# Antibody Fv mutations against bacterial PurS

A tryptophan, the only one in the chain, sits on a strand of PurS, a subunit of bacterial phosphoribosylformylglycinamidine synthase. The site considered here includes that residue, a second strand, a loop and a helix rich in charged side chains.

Target sequence: MKAVVKIWLKNGVLDSQGKATYHTIRTMGYSDIVKDIKIDKLINIELNDIDKKTAIVKVDKMCQDMLVNTVIEDYSIDIV

Starting Fv: VH: EVQLVESGGGLVQPGGSLRLSCAASGFTLSNYLMHWVRQAPGKGLEWVASIYANDGDTSYADSVKGRFTISADTSKNTAYLQMNSLRAEDTAVYYCARGNPPGYYSVSGPGLAYWGQGTLVTVSS VL: DIQMTQSPSSLSASVGDRVTITCRASQSEYIRVAWYQQKPGSAPSLLIYSDDSLQSGVPSRFSGSRSGTDFTLTISSLQPEDFATYYCQQQDYDNRLTFGQGTKVEIK

In silico complex, binder last:
């Protein structure tokens, strides 16, 4: 089984990489169609086959302990 | 712009049925956990049901289980609440709300940031 | 189902007061709490999610915290527009939601 963790910056937190990427894309000639660029993270975690609820609980603990900076980031977990 | 618009409320007799609709715009409904929350006149908020339309997963409050059915039509970007065997205690304003962010499960998602205006259901003889 | 016991049911306060509202969950682990403000005739408005995260556009005088099964909403300096009813809400791992009973904050 696999867990997919999506991580993005909380609203009001500056996305420096996204802003820099956005600026570059606009100077390349895409300013008529690109309104914004945001950079998010996606973490794929291969898991042994276990109960889905147990997997969510354990992956959530990994997120809180290490994978996510919960001061500046939000996240979601899907088990696929 | 994210919008949720409830419809289908009205007056119905005890034992009757009613179907509520929640028309969504500005996002793809099947990517979000969608909820129905009700509020009886002068009372607090009560969760009723949830659906994750991407895989059809549903949850119901014990007070409505077996009587209400939540569903979605992804081609119309609309969620529904079929309410059967209505009782006087089901009288409430019914809101639909979207969980934020997208995904089946979110332990740190932002709660219910988007709500509709509500639709009134009155169950009275 | 997880019970959310909210207290007080009502309180009276003056502009500028520090206001504290508490919810106690019947279970100790693996829940997240959101806080909502509701004014008469309107849908609830999200203030705090995931225990202590401030929703976009919400004034910084609102804050959330947790200690074990106790969850707290604090308004550091009450403003005239803050007279409303407040609800806590939890979501469990089975996507079931439970609201507290509400706290009406009234002008003294």
């Amino acid at each position: 089984m696999k867990a997919v963790v999506k991580i993005w910056l909380k609203n009001g937190v500056l996305d420096s990489q996204g802003k820099a990427t956005y600026h570059t894309i606009r100077t390349m000639g895409y300013s008529d169609i690109v309104k914004d660029i945001k950079i998010d993270k996606l973490i794929n975690i291969e898991l042994n086959d276990i109960d889905k609820k147990t997997a969510i609980v354990k992956v959530d603990k990994m997120c809180q302990d290490m994978l996510v900076n919960t001061v500046i980031e939000d996240y979601s977990i899907d088990i696929v | 712009e994210v919008q949720l618009v409830e419809s289908g409320g009205g007056l119905v007799q005890p034992g009757g049925s009613l179907r509520l609709s929640c028309a969504a715009s500005g996002f793809t409904l099947s990517n979000y956990l969608m909820h129905w929350v009700r509020q009886a006149p002068g009372k607090g908020l009560e969760w009723v049901a949830s659906i994750y339309a991407n895989d059809g997963d549903t949850s119901y409050a014990d007070s409505v289980k077996g009587r209400f059915t939540i569903s979605a039509d992804t081609s119309k970007n609309t969620a529904y609440l079929q309410m059967n065997s209505l009782r006087a205690e089901d009288t409430a304003v019914y809101y639909c709300a979207r969980g934020n962010p997208p995904g089946y499960y979110s332990v740190s998602g932002p709660g219910l940031a988007y709500w509709g205006q509500g639709t009134l259901v009155t169950v009275s003889s | 189902d997880i019970q959310m016991t909210q207290s007080p049911s009502s309180l009276s306060a003056s502009v500028g007061d520090r206001v504290t509202i508490t919810c106690r969950a019947s279970q100790s682990e693996y829940i997240r709490v959101a806080w909502y403000q509701q004014k008469p005739g309107s849908a609830p408005s999200l203030l705090i999610y995931s225990d202590d995260s401030l929703q976009s556009g919400v004034p910084s005088r609102f804050s959330g915290s947790r200690s074990g099964t106790d969850f707290t909403l604090t308004i550091s300096s009450l403003q005239p527009e803050d007279f409303a009813t407040y609800y806590c809400q939890q979501q469990d791992y089975d996507n079931r939601l439970t609201f507290g009973q509400g706290t009406k904050v009234e002008i003294k």

Every structure and binding effect here comes from computation, with nothing measured. HC and LC mark the antibody's heavy and light chains, each numbered sequentially rather than by an antibody scheme; residues without a chain label belong to PurS. Each variant is built on the running best, initially the starting Fv, which has no reliably modelled binding position.

## HC CDR3 and the LC loops

After HC Y105F with LC S53R, the binder is predicted to hold the target more loosely than the running best does. The mutations remove a hydroxyl from HC CDR3 and add a positive charge to LC CDR2. Neither design settles into a dependable pose, so contacts cannot explain the drop.

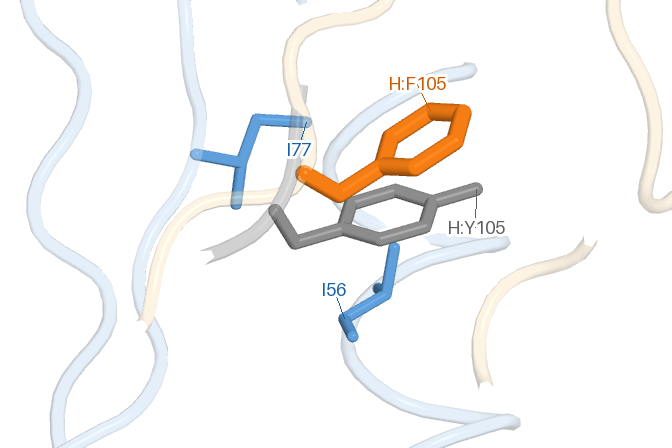
HC Y105F near target I56 and I77, with the old side chain gray, the new one orange and target residues blue, as in all the close-ups. Only one of the repeated predictions is pictured each time, with dashes for its possible hydrogen bonds; some don't hold up in repeat predictions, and the text doesn't count them.

Flagging HC G103K with LC Y93R: probably looser than the running best in the model. Both put long, positive side chains into the CDR3 loops, replacing a flexible glycine and an aromatic ring. The placement stays uncertain.

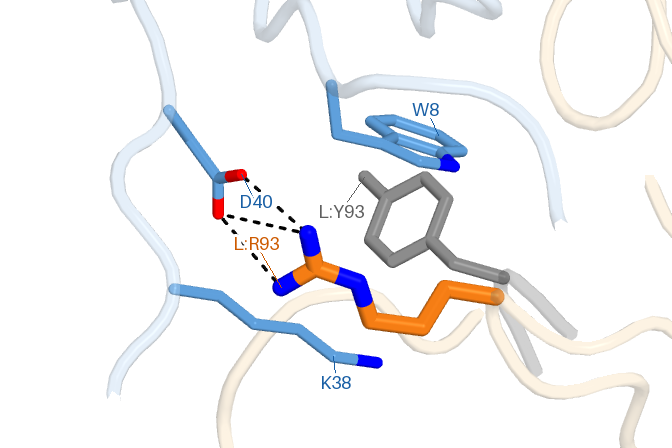
LC Y93R with target W8, K38 and D40, the old binder overlaid on the new pose.

In comparison to the running best, the binder carrying HC G103N/S106L shows a predicted loss of affinity. Asparagine restricts the HC CDR3 backbone more than glycine does, and leucine adds hydrophobic bulk, but no trustworthy interface emerges.

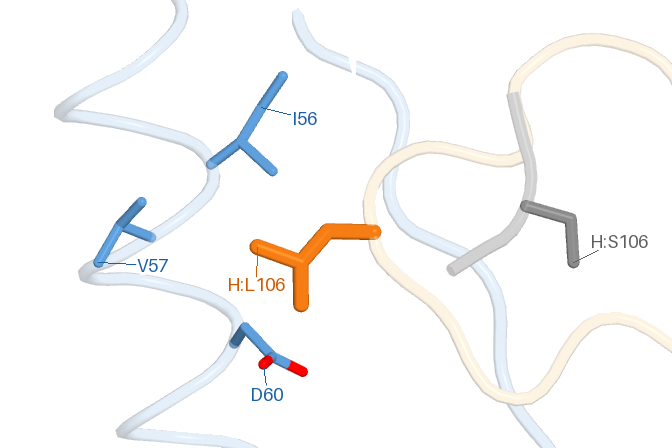
HC S106L with target I56, V57 and D60, the old binder overlaid on the new pose.

With LC Y93P, the modelled hold is looser than that of the running best. Proline removes the aromatic ring and constrains the LC CDR3 backbone. Either could cost something, though the pose is too uncertain to tell.

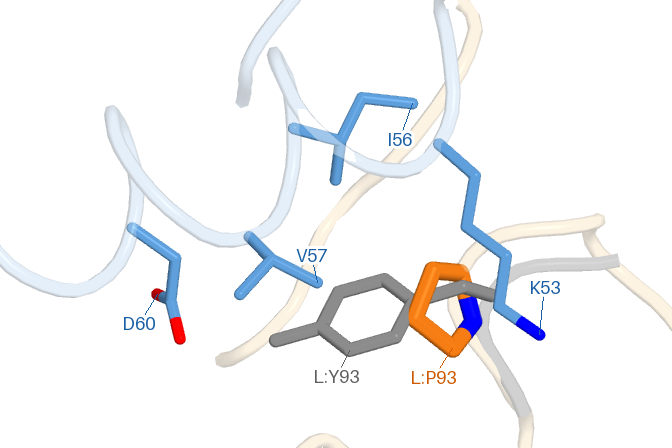
LC Y93P beside target K53, I56, V57 and D60.

Next is HC Y105V, predicted to be looser than the running best. A small, branched side chain replaces a broad ring in HC CDR3, again with no reliable contacts to interpret.

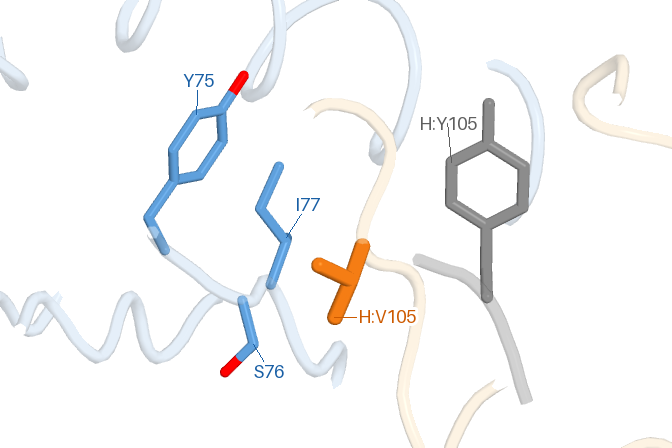
HC Y105V with target Y75, S76 and I77, the old binder overlaid on the new pose.

Relative to the running best, HC V107I/S108I shows a loss of computed affinity. Adjacent isoleucines make this stretch of HC CDR3 greasier without giving it a definite place on PurS.

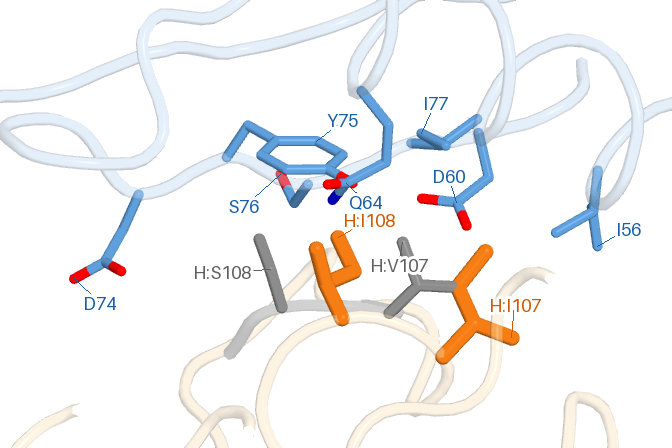
HC V107I/S108I near target I56, D60, Q64 and the strand from D74 to I77.

After HC G103D with LC S56L, the binder is expected to hold on more loosely than the running best. An acid in HC CDR3 and a leucine in LC CDR2 leave the docking unresolved, so the starting Fv stays in place.

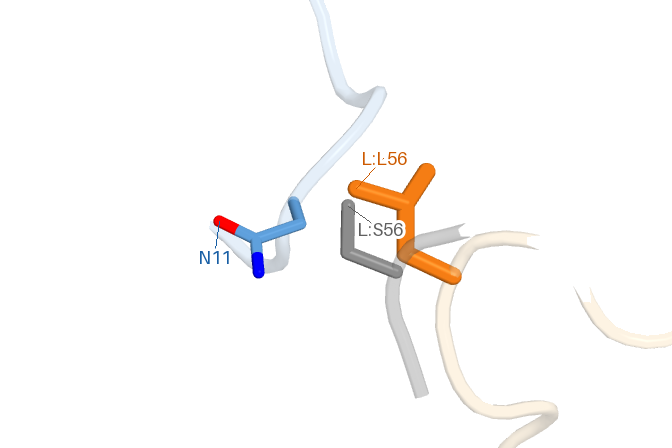
LC S56L beside target N11.

## The strand from D74 to D78

Flagging HC Y105F/V107S/P110S with LC S53R: probably tighter than the running best, by prediction. All four mutations are carried forward, and there is now a credible pose to read.

HC F105 packs against I56 and D60 on the helix and I77 on the strand, while its backbone hydrogen-bonds to that of I77. HC S107 rests against Y75, pairs with it backbone to backbone, and makes further hydrogen bonds to the Y75 backbone and to D74. HC CDR3 thus lies along the target much like an extra strand. Phenylalanine suits the isoleucines, while serine is small and polar enough to approach the backbone.

LC R53 forms a salt bridge with D74, although it also sits near the like charge of K10. HC S110 has no lasting contact, so any effect of losing the proline is presumably on loop shape. HC Y105F with LC S53R fared worse on its own, which points to HC V107S, HC P110S or both as necessary to this gain.

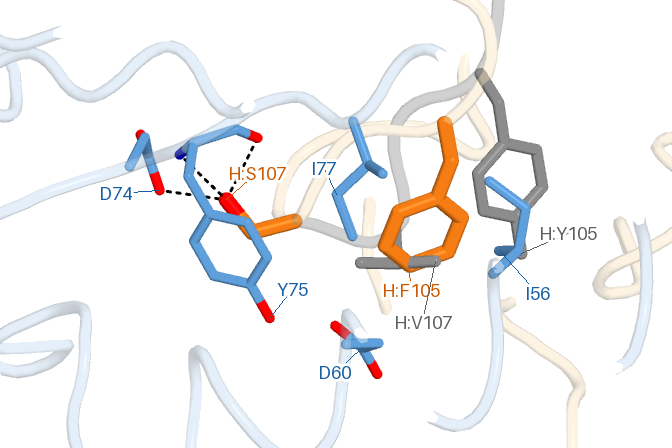
HC Y105F/V107S with target I56, D60, D74, Y75 and I77.

## The helix face and the loops around it

In comparison to the running best, the binder carrying HC Y52K with LC Y93V shows a predicted loss of affinity. HC Y52, in CDR2, packs against D78 and hydrogen-bonds to it; lysine substitutes a salt bridge. LC Y93 covers I56, V57 and D60 and hydrogen-bonds to D60, whereas valine reaches only K53 and I56.

The neighbors shift too. HC D55 loses its salt bridge with K52, HC F105 trades I56 for Y75, and HC Y104 gives up its bond to D78 for backbone pairing with I77 and packing on I79. The new contacts apparently do not repay the lost ones, but the blame cannot be divided between the mutations.

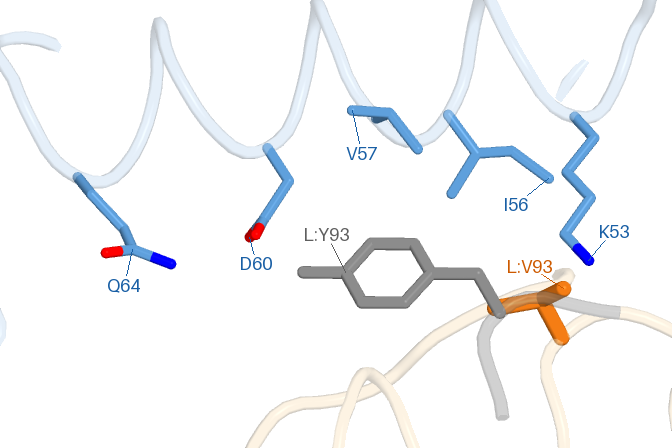
LC Y93V with target K53, I56, V57, D60 and Q64.

After HC Y104G/S107K/S108F with LC Y93W, the binder is predicted to hold on far more loosely than the running best. Glycine removes the HC Y104 ring that lies against K52 and I56. Lysine replaces the serine bonded to D74 and Y75, phenylalanine enlarges a residue that only grazes D74, and tryptophan displaces the tyrosine bonded to D60. The pose becomes unreliable, with no single culprit identifiable.

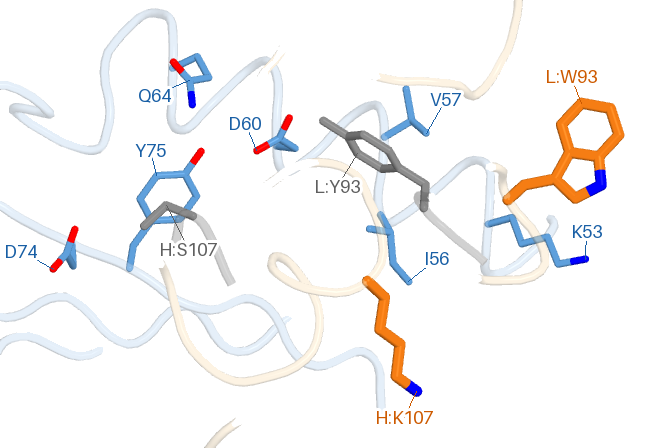
LC Y93W and HC S107K with target K53, I56, V57, D60, D74 and Y75.

Flagging LC Y93G: probably much looser than the running best in the model. Deleting this side chain removes both the packing across I56, V57 and D60 and the hydrogen bond to D60, and the docking is no longer dependable. Since nothing else is mutated, the tyrosine looks like an anchor, though glycine may also loosen the loop.

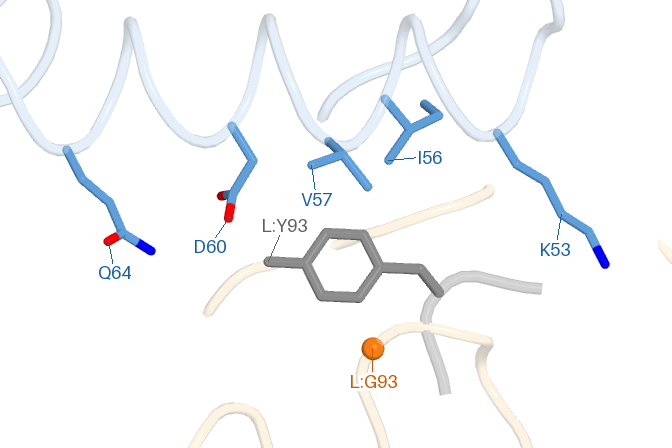
LC Y93G facing target K53, I56, V57, D60 and Q64.

Against the running best, HC D55W/Y104D/F105I with LC Y93W shows a large loss of computed affinity. The variant gives up the HC D55 salt bridge to K52, removes both HC CDR3 rings that touch I56, and enlarges LC Y93. No well-defined pose survives, and any of these changes could contribute.

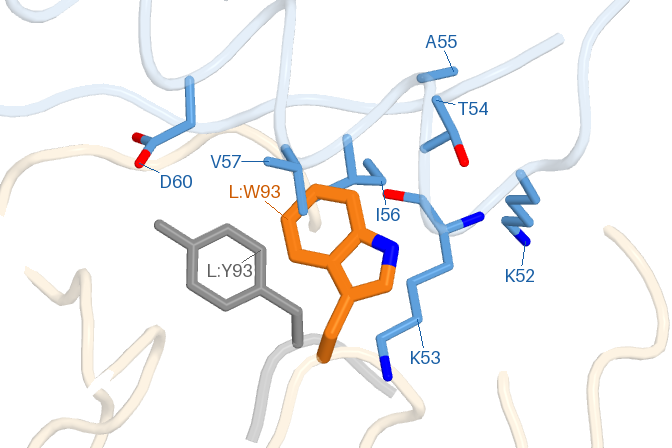
LC Y93W with the target helix from K52 to D60, the variant overlaid on the earlier design's pose.

With LC Y93F, the predicted hold is far looser than that of the running best. Only the hydroxyl is removed, yet the pose turns uncertain, suggesting that its hydrogen bond to D60 matters. That bond is not the whole story, since the valine variant also lacks it and still docks, albeit with a second mutation and shifted contacts.

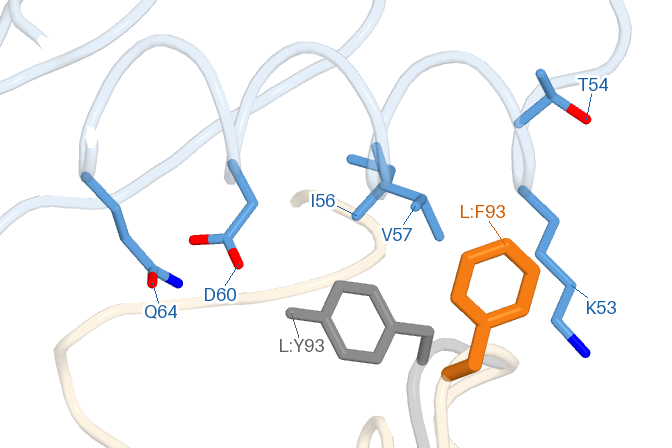
LC Y93F with target K53, I56, V57, D60 and Q64, the variant overlaid on the earlier design's pose.

## The rim and the center of the site

Next is HC P101T with LC Y30R, predicted to be tighter than the running best, and both mutations are kept. HC T101 packs against W8, as the proline does, and LC R30 in CDR1 lies against V57, as the tyrosine does. These unchanged contacts do not explain the gain. Threonine may relax HC CDR3, and arginine may suit a helix face bearing D60, but neither is tested alone.

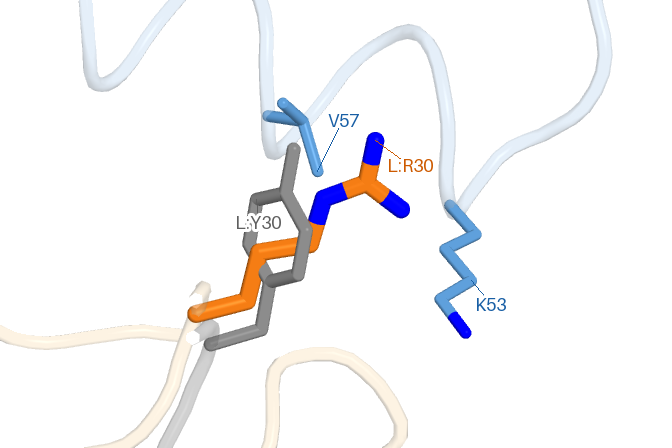
LC Y30R beside target K53 and V57.

In comparison to the running best, the binder carrying HC Y52K/G103R/Y104F/S107G shows a large predicted loss of affinity. The tyrosine bonded to D78 goes, and a bulky arginine replaces a glycine that just brushes S76 and D78. HC Y104 loses its hydroxyl and HC S107 its side chain. Much of this affects the surface facing the strand, which may be why the placement becomes unreliable.

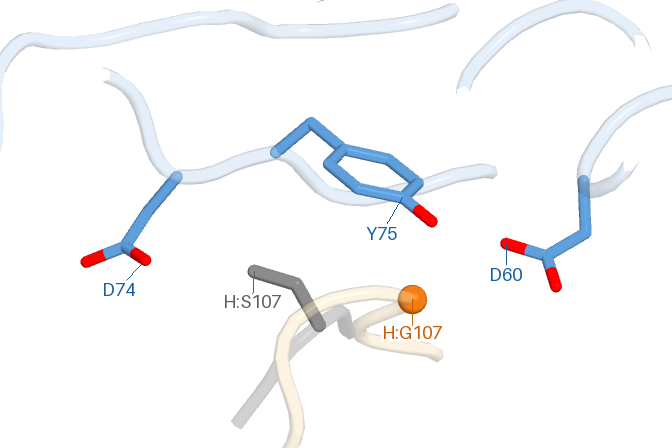
HC S107G with target D60, D74 and Y75.

After LC I31L, the binder is predicted to hold the target far more tightly than the running best does, and this variant takes its place. Neither isoleucine nor leucine makes steady contact with PurS here, but the neighboring LC R30 gains a hydrogen bond to Y75. Moving the side chain's branch point away from the backbone plausibly lets LC CDR1 present that arginine better.

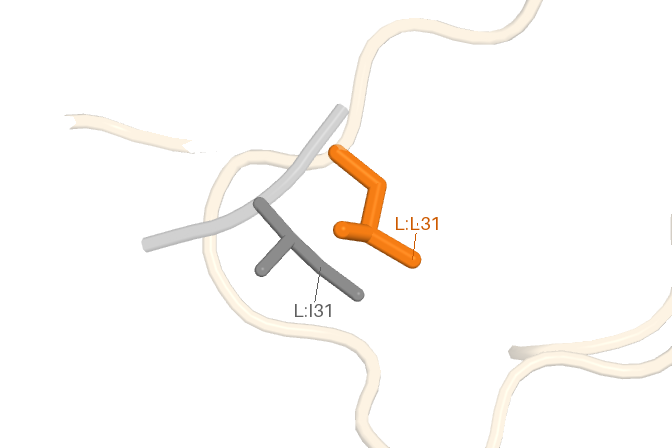
LC I31L, with no target residue close enough to be drawn.

Flagging HC S107V: probably much looser than the running best, by prediction. Restoring the original valine removes the hydrogen bonds to D74 and Y75 and leaves only glancing contact with D60, Q64 and Y75. HC F105 stops packing on I77, and LC R30 loses both its bond to Y75 and the salt bridge it makes with D60 in the running best.

New hydrogen bonds from HC P102 to S76 and HC S106 to Y75, plus HC Y104 packing on D78, do not compensate. The likely reading is that a small hydroxyl-bearing residue here seats the loop on the strand, and the surrounding contacts depend on that seating.

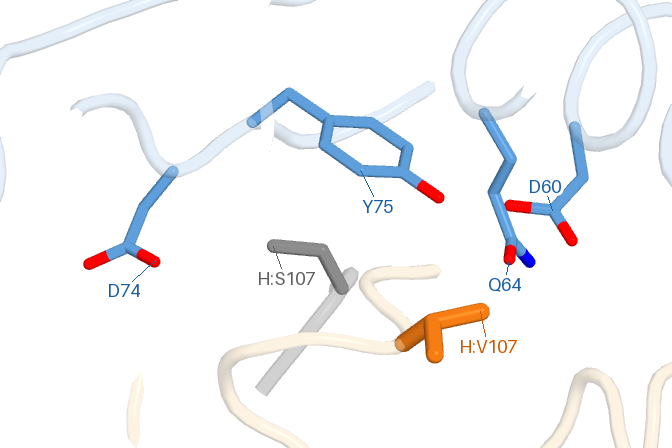
HC S107V with target D60, Q64, D74 and Y75.

## The whole interface

The best design overall carries HC P101T/Y105F/V107S/P110S and LC Y30R/I31L/S53R. It has a confidently modelled interface and is predicted to bind far better than the starting Fv.

Final Fv: VH: EVQLVESGGGLVQPGGSLRLSCAASGFTLSNYLMHWVRQAPGKGLEWVASIYANDGDTSYADSVKGRFTISADTSKNTAYLQMNSLRAEDTAVYYCARGNTPGYFSSSGSGLAYWGQGTLVTVSS VL: DIQMTQSPSSLSASVGDRVTITCRASQSERLRVAWYQQKPGSAPSLLIYSDDRLQSGVPSRFSGSRSGTDFTLTISSLQPEDFATYYCQQQDYDNRLTFGQGTKVEIK

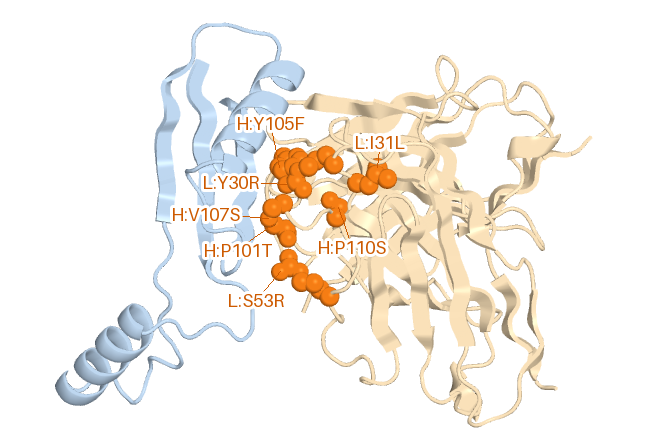
The final complex, with the target pale blue, the binder pale orange and side chains that differ from the start as orange spheres.

The predictions favor an HC CDR3 that pairs with the target backbone at Y75 and I77, with a small, polar serine at HC 107 beside D74 and Y75. They also favor aromatic rings over the patch around I56: HC Y104, HC F105 and especially LC Y93, whose hydroxyl reaches D60. The single mutations give the firmest support to HC S107, LC Y93 and the indirectly acting LC L31.

Around that core, the favored design matches charges. LC R30 meets D60 and LC R53 meets D74, while HC D55 and HC D57 meet K52 and LC D94 meets K53. HC Y52 hydrogen-bonds to D78, and HC T101 rests against W8. None of these positions is mutated in isolation, so their individual worth is less certain.

The predictions argue against valine at HC 107, against stripping the ring or hydroxyl from LC Y93, and against replacing several of the core residues at once.